Swapping side chains on a minibinder for a phage connector protein

The binder covers a mostly helical surface of the phage gp6-like head-tail connector protein from Neisseriaceae, where leucines and alanines lie among polar and charged side chains. It is a 68-residue minibinder that meets this target with helix 2, helix 3 and the loop between them. All structures and outcomes here are computed, not measured.

Target sequence: MALLDLVKAHLRIDGDEHDTLLQHLIASATAECRRFTGLKADAAELSEPDIQTGILLAVQADFDGNPAQRTVYLRAAQALWTPFCRQFGV

Starting binder: SRPAARRLIRRAQRLAARIRDPELRGHAQALVRAVAKVIREDPTLDAEESAQEVLDAVERMRRVFELQ

Predicted complex (target, then binder):
């Protein structure tokens, strides 16, 4: 199941008229996830459900105009991403 | 209304568990788990509103992808 389809269902978007915007938001949220976790663009972990659901929540935060809900969505995304964070040092 | 929020989260968890597609079920369960954690850890949030939105989101996932 493509992340775009999940995003459209979650945001109640029925048509394709917003696809370019949504793909941009997905790319932006994916970059944010990578900055937060330290994962590389080709990391297998980026396909994990918790990672993908966190990206969904970050897109929703950018799409939703309600500041209080945006905070909940961003914090929930970070909660899902936290177990994947790289640590410094060996 | 933290008791009401907890009831809504439990309902969302039960609904998510009934999703047939394993990939979609994983997404719904992750969504409920993450938001439940956030509202549990921050008492300043409107927990009932956030819990209701999570339940509504899980219902939409089922309706759009599994109920026609």

Each round alters the baseline, the best design so far. "Position" always refers to the binder, while residues written with a letter and number, such as A79, belong to the target.

1. The opening swap is K to N at position 37 in helix 2, where lysine rests against the target's A79. Would the complex be more or less stable? Prediction: less stable. Asparagine makes no lasting contact, although the methionine at position 61 now meets L6. The shorter side chain probably cannot reach A79, and the starting design remains the baseline.

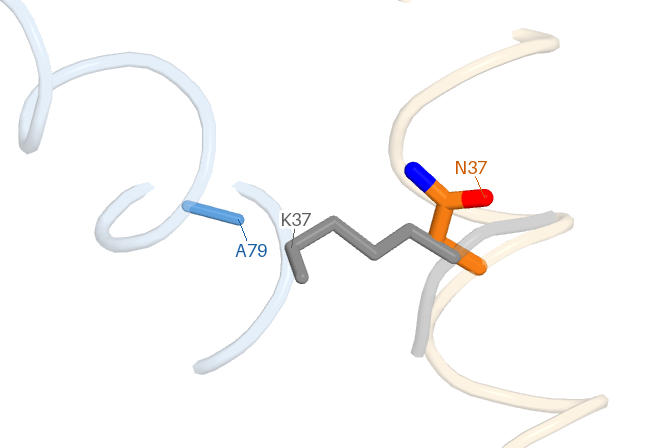
K to N at position 37 beside target A79, with the old side chain gray, the new one orange and the target blue. These views use one predicted model apiece and draw its polar contacts as dashes; only those that persist from model to model count as bonds in the text.

2. This round pairs E to V at position 23 in helix 2 with R to K at position 60 in helix 3. Glutamate hydrogen-bonds to the M1 backbone, and arginine to the backbone of A9 and H10, close to the like-charged R12. Does the pair help or harm binding? Prediction: it harms binding greatly. Valine loses M1, while lysine touches A9 and R12 and forms a salt bridge with D14 but makes no backbone bonds. Those bonds may matter, though neither swap is tested alone. Both are dropped.

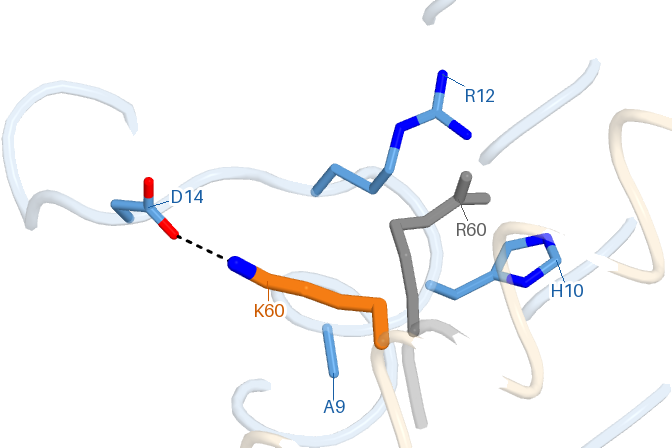
R to K at position 60, with target A9, H10, R12 and D14.

3. With only E to L at position 23, replacing the glutamate bonded to M1, would you call the binder stronger or weaker? Prediction: neither, comparable to before. Leucine just grazes P49. The bond to M1 appears dispensable, which points toward position 60 in round 2, although valine need not behave like leucine. The baseline stays.

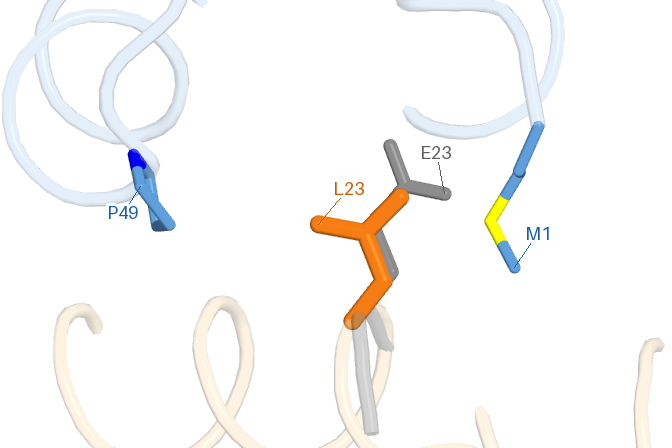
E to L at position 23, with target M1 and P49.

4. Next come A to H at position 30 in helix 2 and F to N at position 65 in helix 3. Alanine sits against D50 and T53, and phenylalanine covers M1, D5, L6 and A9. Briefly, what happens to binding? Prediction: it is badly impaired. The binder cannot be placed reliably, so its new contacts are unknown. Histidine may crowd a tight spot, or asparagine may poorly replace a broad nonpolar ring. Neither is kept.

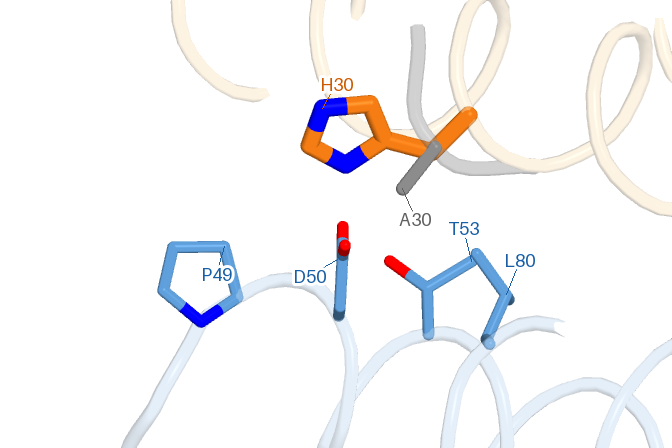
A to H at position 30, with target P49, D50, T53 and L80.

5. Consider H to Y at position 27 in helix 2, with E to A at positions 49 and 53 in helix 3. Histidine touches L6, P49 and Q52 and hydrogen-bonds to T53. The glutamates lie against Q69, and position 53 also bonds to Y73. Is the effect on affinity enhancing, neutral or detrimental? Prediction: strongly detrimental. Tyrosine keeps the packing but loses the T53 bond, and neither alanine holds a contact. The combined loss of polar partners is a plausible cause, and the swaps are discarded.

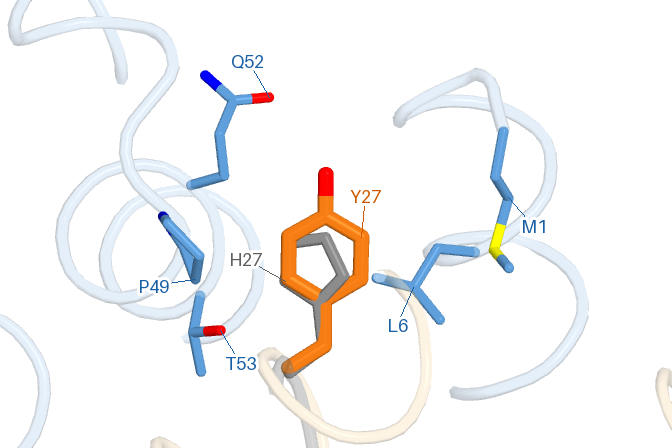
H to Y at position 27, with target M1, L6, P49, Q52 and T53.

6. The swap A to S is made at position 34 in helix 2, which nestles against A76 and L80, and at position 57 in helix 3, which hardly reaches H10. Is this a gain, a loss or neutral for binding? Prediction: a gain. Position 34 keeps its contacts, while position 57 now touches and hydrogen-bonds to H10. Nearby, the aspartate at position 56 gains a salt bridge with R12, and position 60 loses its bond to the H10 backbone. A small hydroxyl beside H10 may explain the benefit, but the swaps come together. Both enter the baseline.

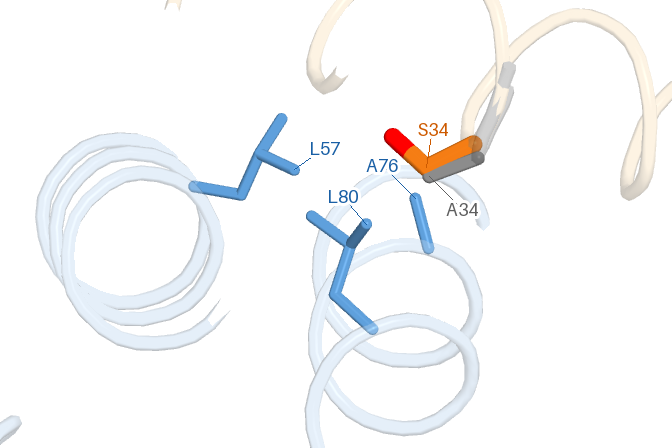
A to S at position 34, with target L57, A76 and L80.

7. Helix 2 takes L to F at position 31 and R to L at position 33, and helix 3 takes V to A at position 64. The old leucine contacts H10 and L57, arginine forms a salt bridge with D50, and valine touches A9. Would the complex become more or less stable? Prediction: much less stable. No trustworthy arrangement of the complex emerges, so contacts cannot explain the result. One possibility is that phenylalanine is too bulky for the leucine's space. The baseline is unchanged.

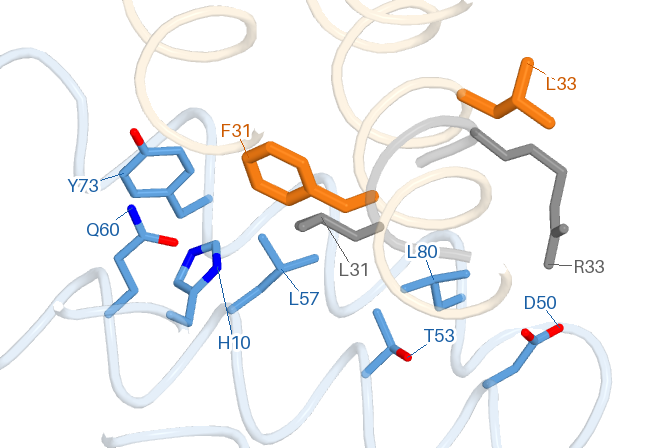
L to F at position 31 and R to L at position 33, with target residues including H10, D50 and L57.

8. Now take E to W at position 23, S to Q at position 57 and F to K at position 65. Glutamate bonds to M1, serine bonds to H10, and phenylalanine lies across M1, D5, L6 and A9. Do these swaps help or harm? Prediction: they harm binding severely. Tryptophan meets M1, A2 and L6, and glutamine touches H10 and bonds to Y73, but lysine finds no steady partner. Losing the phenylalanine, the H10 bond or both probably outweighs the additions. None carries forward.

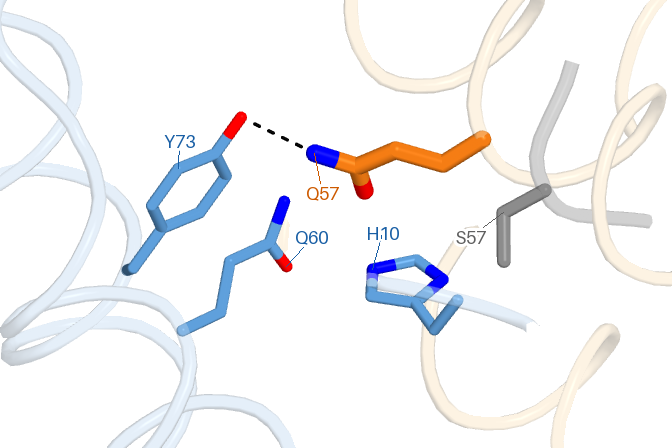
S to Q at position 57, with target H10, Q60 and Y73.

9. The lone swap here is M to W at position 61 in helix 3, where methionine leans on L6. Is the resulting binder stronger or weaker? Prediction: stronger. Tryptophan fits against L6, H10 and L56 and hydrogen-bonds to the L6 backbone, although positions 57 and 64 lose some packing. Its large ring likely fills spare room while its NH satisfies a backbone carbonyl. It joins the baseline.

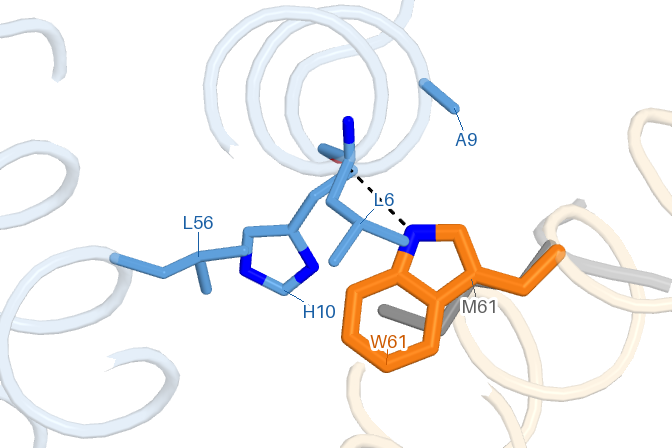
M to W at position 61, with target L6, A9, H10 and L56.

10. This round combines S to A at positions 34 and 57 with W to F at position 61. The first serine touches A76 and L80, the second bonds to H10, and tryptophan engages L6, H10 and L56. In short, what does this do to binding? Prediction: it impairs it sharply. Position 34 packs as before, but position 57 only brushes H10, and phenylalanine misses L56 and cannot bond to the L6 backbone. Hydrogen bonding around L6 and H10 seems valuable, though each swap's share is unknown. The baseline holds.

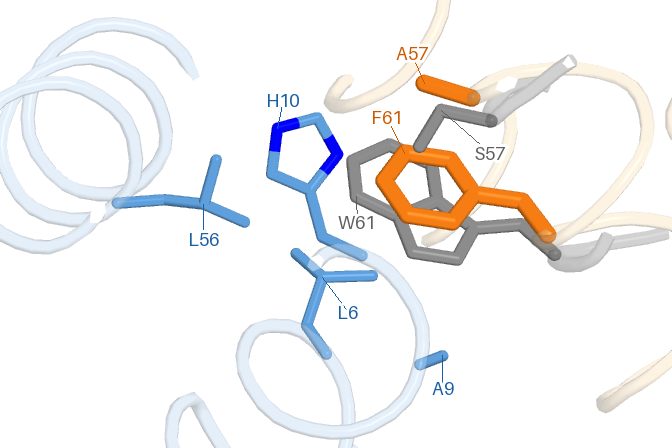
W to F at position 61 and S to A at position 57, with target L6, A9, H10 and L56.

11. Helix 3 receives E to G at position 53 and F to V at position 65. Glutamate touches and bonds to Y73, while phenylalanine spans M1, D5, L6 and A9. Would you class the effect on affinity as enhancing, neutral or detrimental? Prediction: highly detrimental. Glycine holds no contact, and valine reaches only M1. Both replacements are probably too small, and glycine may also loosen the helix. They are set aside.

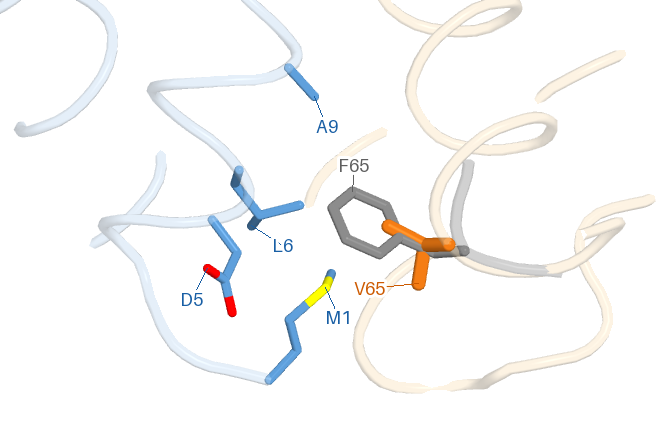
F to V at position 65, with target M1, D5, L6 and A9.

12. Also in helix 3 come E to Q at position 49, S to N at position 50 and W to R at position 61. Glutamate and serine each hydrogen-bond to Q69, and tryptophan sits among L6, H10 and L56. Gain, loss or neutral? Prediction: a gain. Glutamine only skims Q69, but asparagine bonds to it and also touches V72. Arginine lies along L6 and hydrogen-bonds to H10, and position 27 gains a backbone hydrogen bond with T53. Arginine may, like tryptophan, combine packing with a donor group, but no single swap can take the credit. All three enter the baseline.

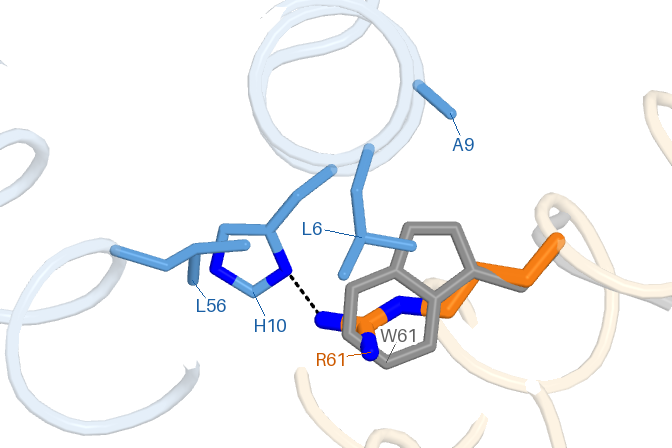
W to R at position 61, with target L6, A9, H10 and L56.

13. If R to N at position 33 replaces the arginine paired with D50, is the complex more or less stable? Prediction: about equally stable. Asparagine has no persistent partner on the target. The salt bridge apparently adds little, perhaps because water competes for its charges. Arginine stays in the baseline.

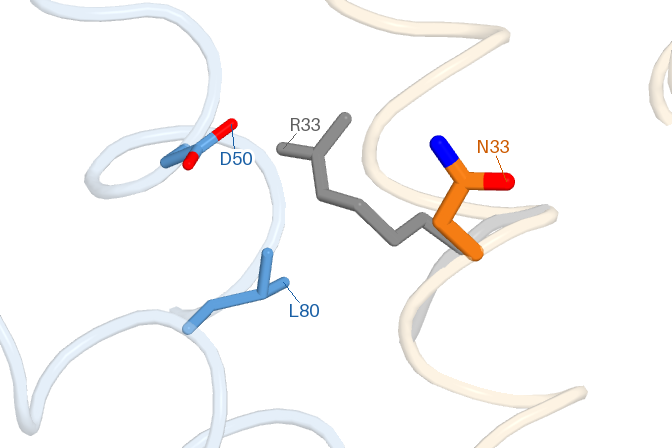
R to N at position 33, with target D50 and L80.

14. Here the swaps are G to V at position 26 in helix 2, Q to Y at position 49 and R to N at position 60. Glycine and glutamine scarcely meet P49 and Q69, respectively, while arginine bonds to the backbone of A9 and H10. Does the set help or harm binding? Prediction: neither, really. Valine settles against P49 and tyrosine against Q69. Asparagine keeps the A9 bond and contact with R12, and the arginine at position 63 gains a salt bridge with D14. The A9 bond may suffice, or gains may offset losses. The set is not adopted.

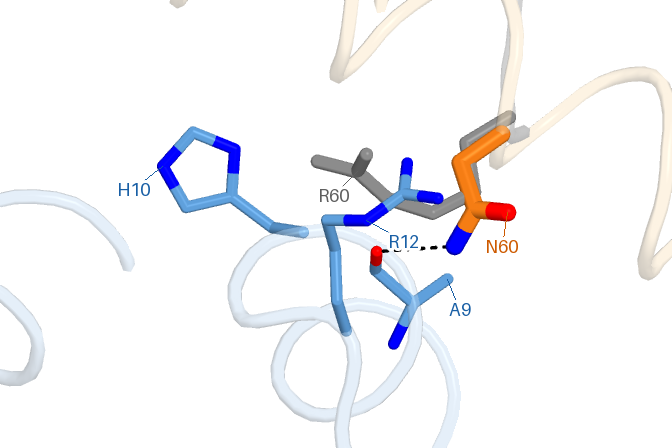
R to N at position 60, with target A9, H10 and R12.

15. Take S to A at position 34, against A76 and L80, with N to L at position 50, which bonds to Q69 and touches V72. Stronger or weaker? Prediction: comparable to before. Alanine keeps the serine's contacts, while leucine retains V72 without the Q69 bond, and positions 38 and 53 shed some contacts. This suggests that the hydroxyl at position 34 is not essential. The baseline remains as it is.

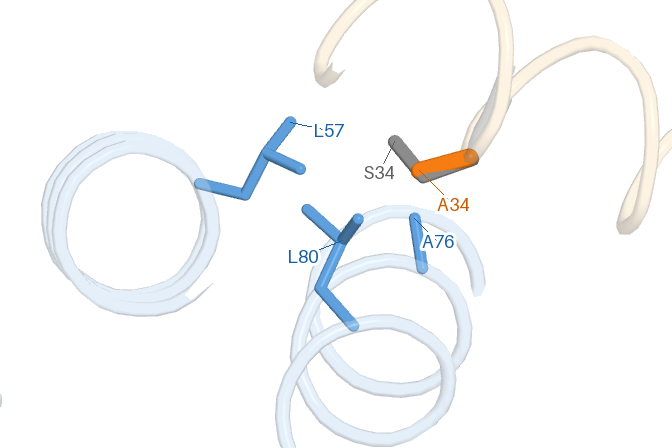
S to A at position 34, with target L57, A76 and L80.

16. The swap L to Y at position 45, in the loop, accompanies R to W at position 61. Leucine rests on V72, and arginine touches L6 and bonds to H10. Briefly, what is the effect on binding? Prediction: essentially none. Tyrosine contacts A68 and V72 and bonds to R75, while tryptophan recovers its earlier packing and L6 backbone bond. Tryptophan and arginine may thus serve similarly, though the loop swap could mask a difference. Neither swap is retained.

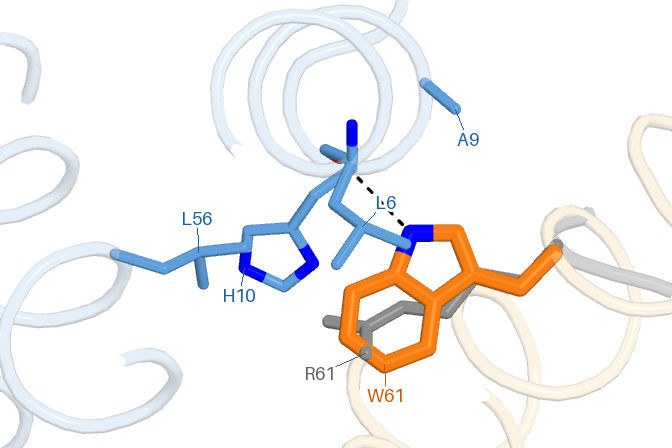
R to W at position 61, with target L6, A9, H10 and L56.

17. This round makes S to D at position 57 and R to A at position 60. Serine bonds to H10, and arginine to the backbone of A9 and H10. Enhancing, neutral or detrimental for affinity? Prediction: very detrimental. Aspartate bonds to Q60 and Y73 instead, alanine only grazes R12, and contacts along helix 2 shift. Losing the hold on A9 and H10 is the likely cost, though the swaps cannot be separated. Both are rejected.

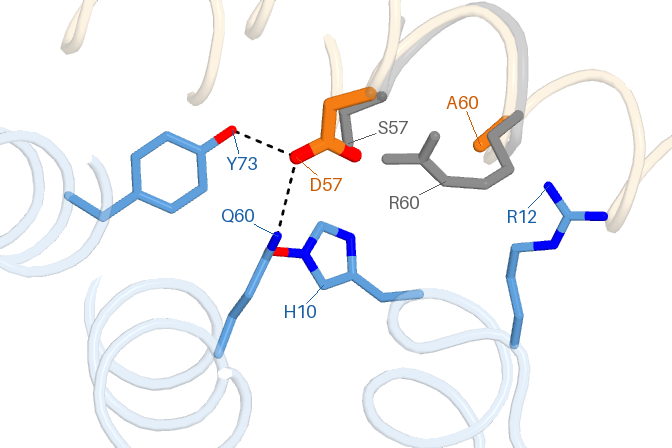
R to A at position 60 and S to D at position 57, with the old binder laid onto the new pose beside target H10, R12, Q60 and Y73.

The best design overall is the baseline from round 12, predicted to bind far better than the start and with a confidently modelled interface. It carries A to S at positions 34 and 57, E to Q at position 49, S to N at position 50 and M to R at position 61.

Final binder: SRPAARRLIRRAQRLAARIRDPELRGHAQALVRSVAKVIREDPTLDAEQNAQEVLDSVERRRRVFELQ

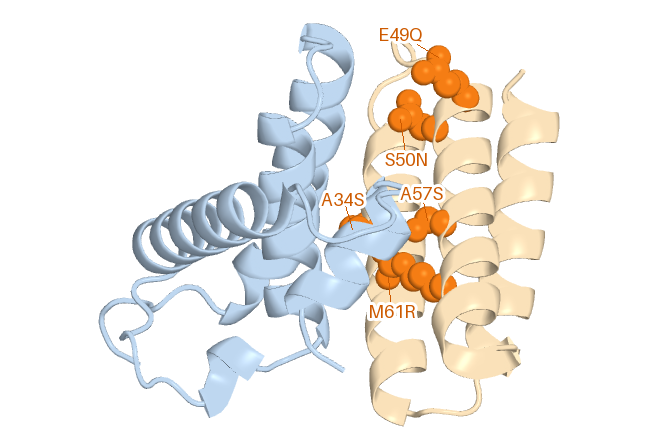
The whole final complex, with the target pale blue, the binder pale orange and the side chains that differ from the start as orange spheres.

The predictions favor a helix 3 that combines packing with hydrogen bonds around the target's L6, A9 and H10. That means serine at position 57, a donor that reaches the A9 backbone at position 60, a large side chain with a donor, such as tryptophan or arginine, at position 61, and phenylalanine at position 65. Glutamate at position 53 extends the polar contacts to Q60 and Y73.

On helix 2, the favored designs keep histidine at position 27, small residues at positions 30 and 34, leucine at position 31 and the long lysine at position 37. Positions 23, 33, 45, 49 and 50 appear to accept at least some alternatives. The predictions argue against adding bulk at positions 30 and 31, shortening position 37, removing the ring at position 65, or stripping hydrogen bonds from positions 27, 53, 57 and 60. Most of these preferences come from combined swaps, so they are less certain than the single-swap results at positions 37 and 61.